The binding site on this alcohol dehydrogenase target poses a problem of mixed chemistry. Aromatic and aliphatic side chains, which favor burial, lie among histidines, charged groups and loop backbone, which need polar partners or water. An antibody Fv has to accommodate both.

Target sequence: MLGRLCSKVACAREAVTTLTYDYGDQMAVVGPLGAGNDPHAHDLCAIHTGRLSVPKGWVVVRHETLRA

Starting Fv: VH: EVQLVQSGRGLVRPGGSLRLSCAASGFDFNNTDLSWVRQGPGMGLEWVSTIMFLFDLQYYVDSVKGRFTISRDNSKDTLFLHMTSLRAEDTAVYYCAKDSGGKGSDKAFDSWGQGTLVTVSS VL: DIVMTQSPSTLSASVGDRVTITCRASQSISGYLAWYQQKPGKAPKLLMYKTSNRHTGVPSRFSGSGSGTEFTLTISSLQTDDFATYYCQKEDPRSETFGPGTKVEIK

Folding the sequences together gives this model.
Amino acid sequence: MLGRLCSKVACAREAVTTLTYDYGDQMAVVGPLGAGNDPHAHDLCAIHTGRLSVPKGWVVVRHETLRA
Amino acid sequence: EVQLVQSGRGLVRPGGSLRLSCAASGFDFNNTDLSWVRQGPGMGLEWVSTIMFLFDLQYYVDSVKGRFTISRDNSKDTLFLHMTSLRAEDTAVYYCAKDSGGKGSDKAFDSWGQGTLVTVSS
Amino acid sequence: DIVMTQSPSTLSASVGDRVTITCRASQSISGYLAWYQQKPGKAPKLLMYKTSNRHTGVPSRFSGSGSGTEFTLTISSLQTDDFATYYCQKEDPRSETFGPGTKVEIK
């Protein structure tokens, strides 16, 4: 069974995180791969998770290393 | 006042290329999701592409994937659609539109450009 | 993928009439549904978003409702400015989909 793919255009890598955001709070949250049915959620591979950038004034919260 | 001012009409042969532009003013361009929507002669609206301000995520309708590229120049507050391998069925009025902003749940198109007619014919 | 349909495709009405336009999705969708008005030769204008929220400046005679697979736009008392084509839209930046439109004509 194929996993979900990274949302970056032309990327064929398997997604490992889910990005969500809230314009009102100017916050982006990156965490473990979510359920996949939230229109506010976008899936990223490990490479694009590491390269994620946000606009000036935004806060990024990362939950990808919760338990080693 | 929000304004989206589009480039003029385009006439291209099948297989040709064209770049549309949409110059924006009156809103925070850098923090706004932007889209292209087209309408063929006598047809309804068809979404073409969206570029999100967050990480410049890009989404396309299946019929244009690999042929069209959405992009933005934040230094000039301008949205672009670069179209290649054009076909007769791409003939339409192309509108740029801005998202109402904020949350993903508010992804409606609250401001639109005047439209650019693209004709693909021999 | 999700197909949006609208009914009726065309309706004839008089000023003062109550008009209801229906949008149906092929699968249950969330409440992220918008409505647009378009007049010939003009860009569409946003009327409603997230099912029931009126966009700024839209008259109170416009209202939206629905859930799941069926959504409606209602004009409580049709005015001359309301003769236009109306489109519903599934609001999903990953795959936006418009309905085919409903033309409201003067009787």

Every structure and every effect on binding described here comes from computation, not experiment. Numbering is sequential along each chain. Binder residues carry VH or VL, and each candidate is built on and compared with the incumbent, the best design so far.

VH F55Y with VL R94L is expected to weaken binding. In CDR-H2, VH F55 lies against target K8, L44, H48, R51 and L52, while VL R94 in CDR-L3 touches target P39 and H42. The candidate has no reliable pose, so neither the added hydroxyl nor the lost charge can be singled out.

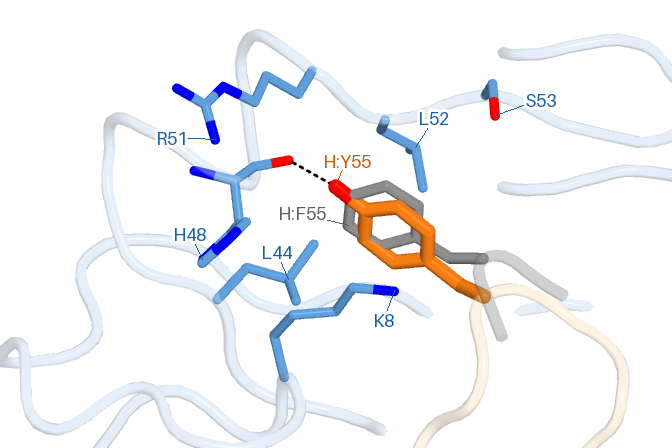
VH F55Y near target K8, L44, H48, R51 and L52, with the old side chain gray, the new one orange and target residues blue. The close-ups each come from a single predicted structure, whose polar contacts are dashed; the discussion ignores those that don't recur across predictions.

With VH Y59Q and VL Y32Q, predicted engagement of the target wanes. VH Y59 packs against target S7 and H42 and hydrogen-bonds to the latter; VL Y32 in CDR-L1 rests on target P39 and H40. The new pose is uncertain, but glutamine probably replaces these broad rings poorly.

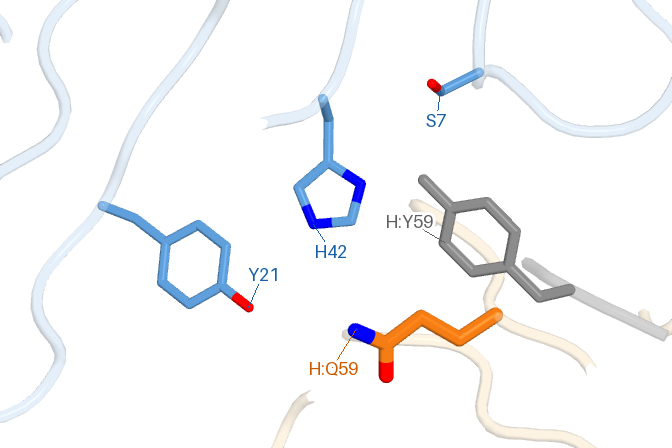
VH Y59Q beside target S7, Y21 and H42.

The binder is altered by VH D106T, and its modelled grip tightens. Neither side chain holds a steady target contact from this CDR-H3 position, so removing the charge presumably acts indirectly. VH D33 gains a hydrogen bond to target Y21, while packing against target W58, R51 and H42 is reduced. This candidate becomes the incumbent.

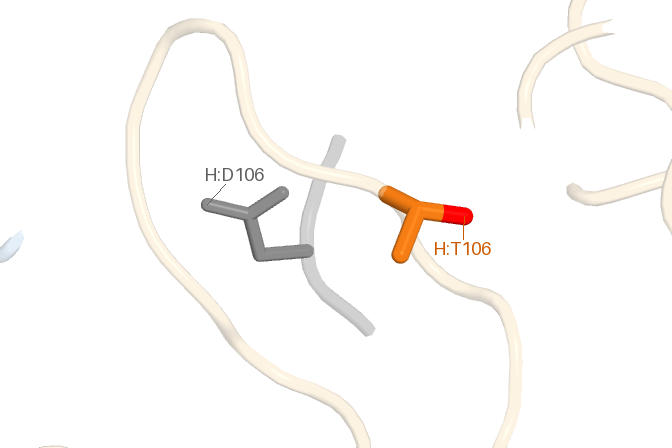
VH D106T, with no target residue close enough to draw.

Assessed next, VH Y59H with VL D92W is predicted to underperform the incumbent by a wide margin. VH Y59 now hydrogen-bonds to both target S7 and H42, and VL D92 touches target P39. Histidine may fall short, or tryptophan may crowd the loop; no dependable pose settles the question.

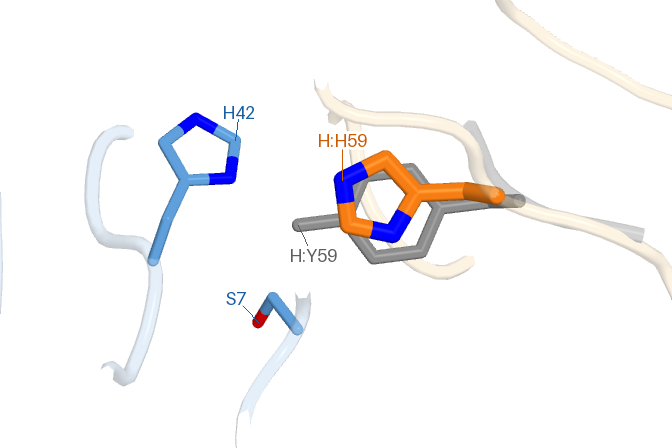
VH Y59H beside target S7 and H42.

VH L57M with VL Y32W is expected to leave binding about as it is. The methionine keeps target S7 and K8 and trades H42 for L44, while the tryptophan still covers target P39 and H40. Similar chemistry seems to do similar work, and the incumbent stays.

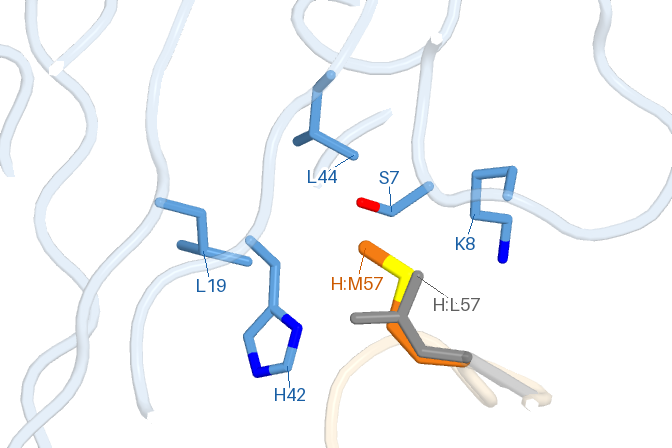
VH L57M among target S7, K8, H42 and L44.

Computed engagement by the VH F55M, VL P93I variant declines. Methionine keeps the backbone hydrogen bond to target K8 and the contact with L52, but exchanges L19 and V54, which the incumbent's ring touches, for H48. Isoleucine reaches target Y21, H40 and H42 and makes a backbone hydrogen bond with P39. These gains may not repay replacing a ring and a proline with more flexible residues.

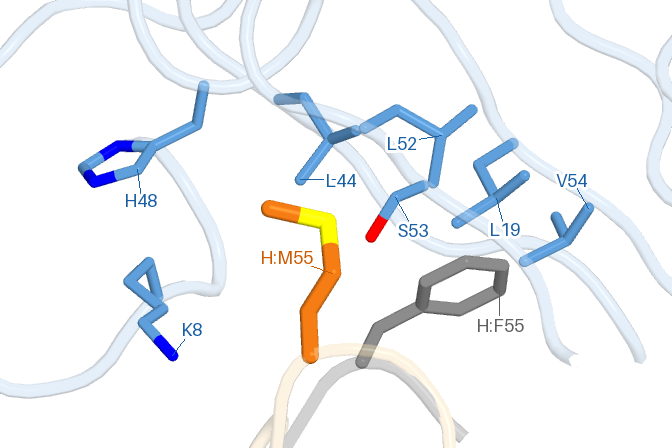
VH F55M near target K8, L19, H48, L52 and V54.

VH F55V and VH G102E together loosen the predicted grip. Valine retains target L19 and L52 but loses V54 and the hydrogen bond to K8, which instead forms a salt bridge with VH D56. The CDR-H3 glutamate only grazes target Y23. Reduced packing is a plausible cause, though the pair leaves it unproven.

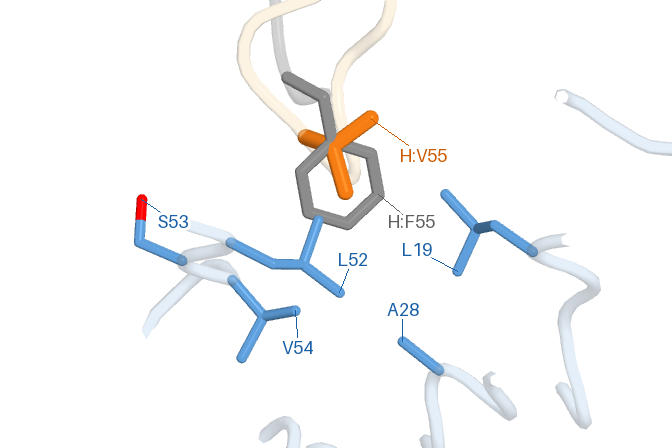
VH F55V near target L19, L52 and V54.

On assessment, VH G101Q is predicted to perform like the incumbent. Glycine merely brushes target Y23, and glutamine finds no lasting partner, so the added amide appears to offer little. It is not kept.

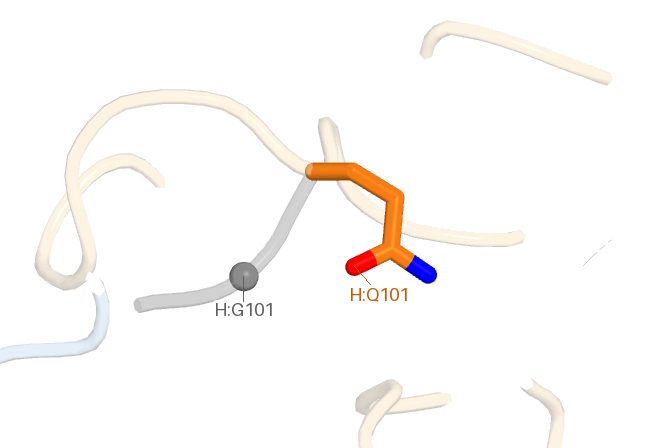
VH G101Q, with the old binder laid onto the new pose and no target residue close enough to draw.

VL S30Y with VL P93F is expected to reduce binding. The serine skims target P39 and the proline packs against it. Two large rings may overfill this space, but the model cannot place the candidate with confidence.

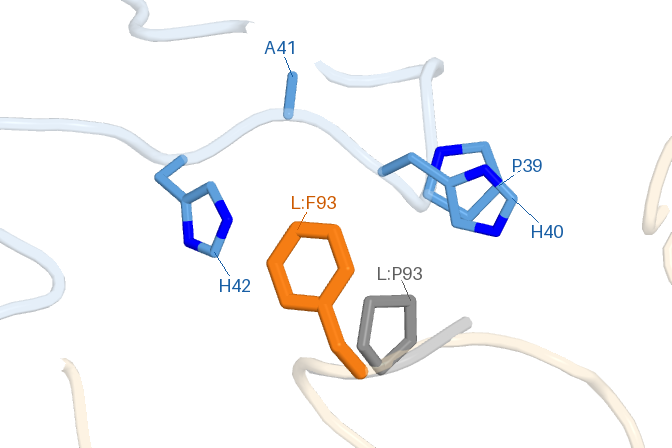
VL P93F beside target P39, H40, A41 and H42.

With VH F55H and VH G104E, modelled engagement persists essentially unchanged. Histidine keeps the backbone hydrogen bond to target K8, packs against K8, L44 and L52, and hydrogen-bonds to the backbone of H48 and S53. VH position 104 has no stable contact either way. A polar ring may thus offset its lower hydrophobicity with hydrogen bonds, but the incumbent stands.

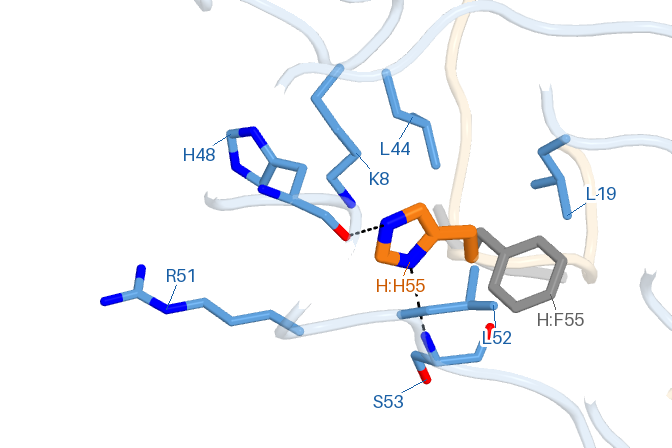
VH F55H among target K8, L44, H48, L52 and S53.

The binder is changed by VL D92R and VL R94S, and its computed grip slackens. In the incumbent, VL D92 touches target P39, and VL R94 hydrogen-bonds to the backbone of target D38 and A41. Serine is probably too short to do the same, although the charge reversal and an unreliable pose cloud that reading.

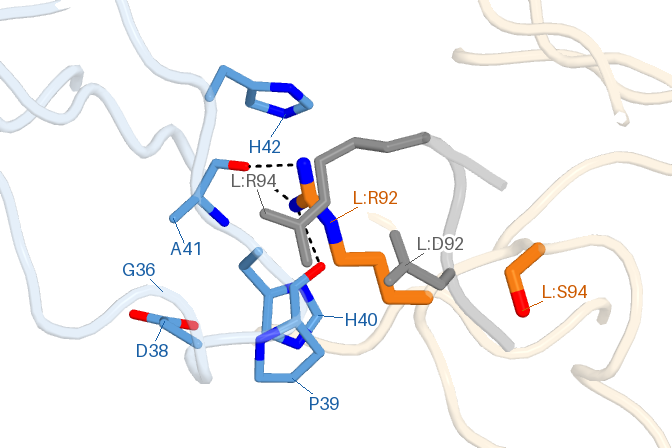
VL D92R and VL R94S beside target D38, P39, A41 and H42.

Assessed together, VH Y59W and VH S105T are predicted to fall far below the incumbent. Tryptophan lacks the hydroxyl that tyrosine offers target S7 and H42, while VH S105 only skirts target H40. No trustworthy pose emerges. All three replacements of VH Y59 fare worse, though each has a companion mutation.

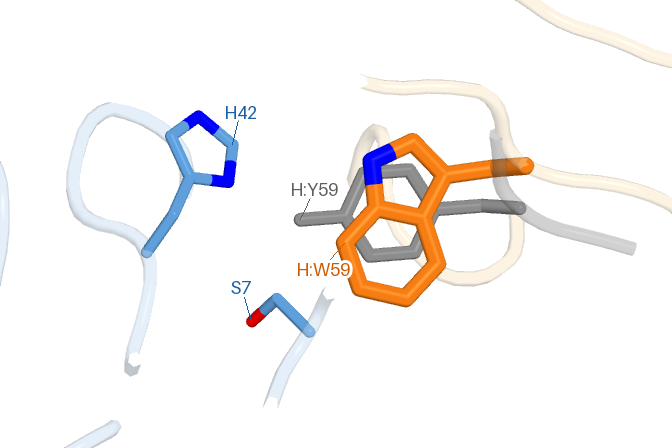
VH Y59W beside target S7 and H42.

VH D28N with VL R94K is expected to improve binding. Lysine preserves the hydrogen bonds to the backbone of target D38 and A41 and adds packing against H42, and VH F55 regains target R51. VH position 28, in CDR-H1, has no steady contact before or after. A slimmer cation may fit better, but the credit cannot be divided, and both mutations enter the incumbent.

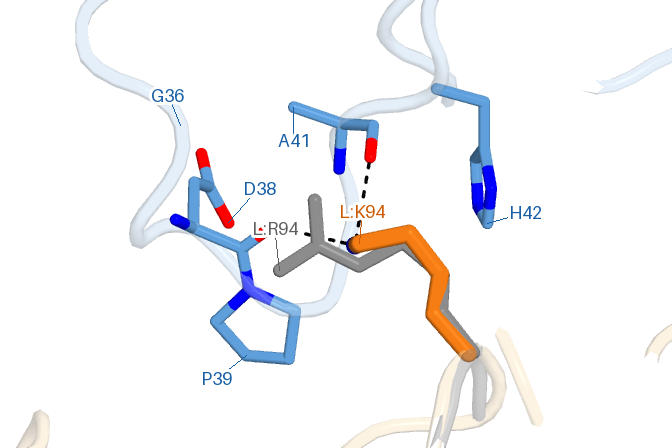
VL R94K beside target D38, P39, A41 and H42.

Predicted engagement by the VH F55V, VH K103G variant drops sharply. Valine keeps only target L52 from the ring's broad contact patch. In CDR-H3, glycine gives up the lysine's packing against target H40 and its backbone hydrogen bond with Y21. VH F53 and VH L54 also lose backbone hydrogen bonds to target Y23, so both loops appear disturbed.

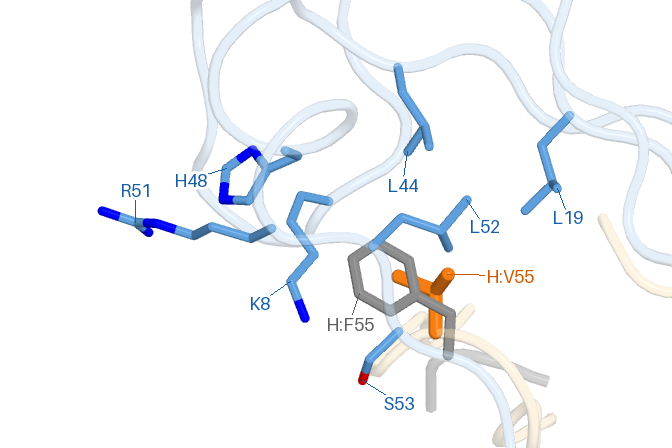
VH F55V among target K8, L44, H48, R51 and L52.

VH N31I and VH S105L together tighten the modelled grip. In CDR-H1, an asparagine that hardly reaches target Y23 becomes an isoleucine resting on target W58, a natural nonpolar pairing. Leucine keeps the serine's backbone hydrogen bond to target H40. VH F53 adds target Y21 and W58, and VH K107 hydrogen-bonds to target Y23 as VH D33 and VH F53 lose their bonds to it. Neither mutation is tested alone, and both are carried forward.

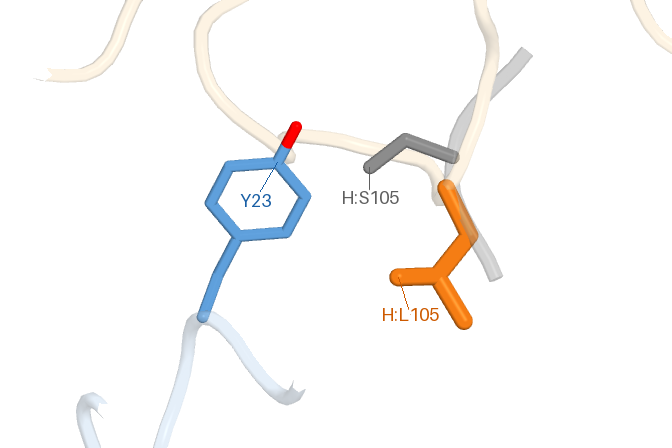
VH S105L near target Y23.

Assessed as a pair, VH K103G and VH G104S are predicted to trail the incumbent badly. Neither position has a steady target contact in this incumbent, and the new glycine only brushes target Y23. VH K107 loses its hydrogen bond to that tyrosine, suggesting a change in CDR-H3 shape.

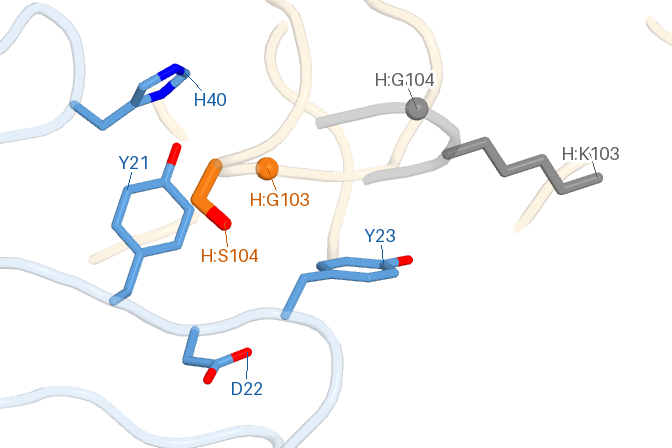
VH K103G and VH G104S near target Y21, Y23 and H40, with the old binder laid onto the new pose.

VH F55V alone is expected to weaken binding greatly. Phenylalanine spans target K8, L44, H48, R51, L52 and S53, whereas valine touches only L52 and loses the backbone hydrogen bond to K8. VH D56 picks up that lysine, apparently without making good the loss. The short branched side chain seems unable to fill the space.

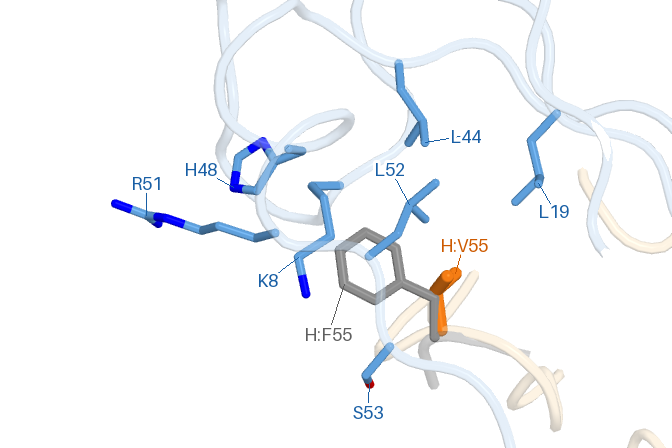
VH F55V near target K8, L44, H48, R51, L52 and S53.

With VH K103G alone, computed engagement falls steeply. The lysine has no steady target contact and glycine just grazes target Y21 and Y23, so direct contacts do not explain the size of the loss. VH K107 again loses its hydrogen bond to target Y23. Glycine may leave an already glycine-rich loop too flexible.

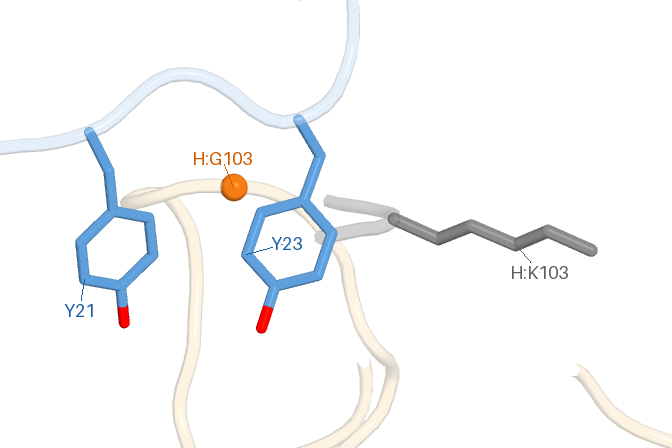
VH K103G near target Y21 and Y23, with the old binder laid onto the new pose.

The best design overall carries VH D28N, VH N31I, VH S105L, VH D106T and VL R94K. It is predicted to bind far better than the start, with a confidently modelled interface.

Final Fv: VH: EVQLVQSGRGLVRPGGSLRLSCAASGFNFNITDLSWVRQGPGMGLEWVSTIMFLFDLQYYVDSVKGRFTISRDNSKDTLFLHMTSLRAEDTAVYYCAKDSGGKGLTKAFDSWGQGTLVTVSS VL: DIVMTQSPSTLSASVGDRVTITCRASQSISGYLAWYQQKPGKAPKLLMYKTSNRHTGVPSRFSGSGSGTEFTLTISSLQTDDFATYYCQKEDPKSETFGPGTKVEIK

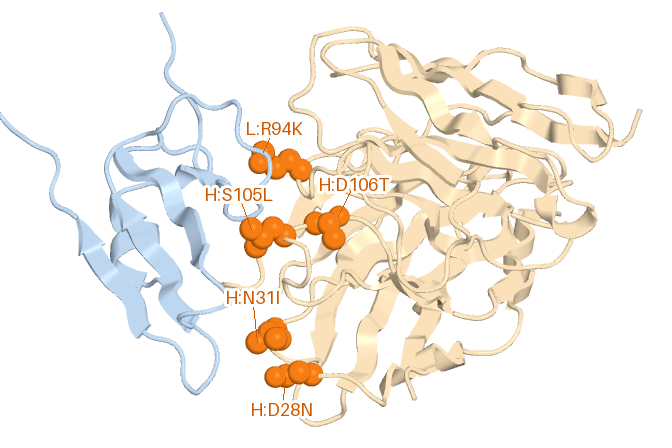
The whole final complex, with the target pale blue, the binder pale orange and side chains that differ from the start as orange spheres.

Against this target, the predictions favor a hydrophobic core in CDR-H2. VH M52, F53 and L54 cover target Y21 and nearby nonpolar residues, and VH I31 extends the patch at target W58. VH position 55 prefers a ring between target K8 and the L44 to L52 stretch: phenylalanine serves, histidine appears tolerated, and tyrosine fares worse in its only pairing. VH position 57 accepts leucine or methionine, and VH position 59 favors tyrosine against target S7 and H42.

Around that core, the predictions favor an aromatic at VL 32 over target P39 and H40, a long cationic donor at VL 94 for the backbone of target D38 and A41, and VH K107 bonding to target Y21 and Y23. In CDR-H3, they prefer threonine to aspartate at VH 106 and retain lysine at VH 103, although neither touches the target steadily. The clearest things to avoid are valine at VH 55 and glycine at VH 103. Bulky replacements at VL 92 and VL 93 also look unfavorable, on evidence from paired mutations only.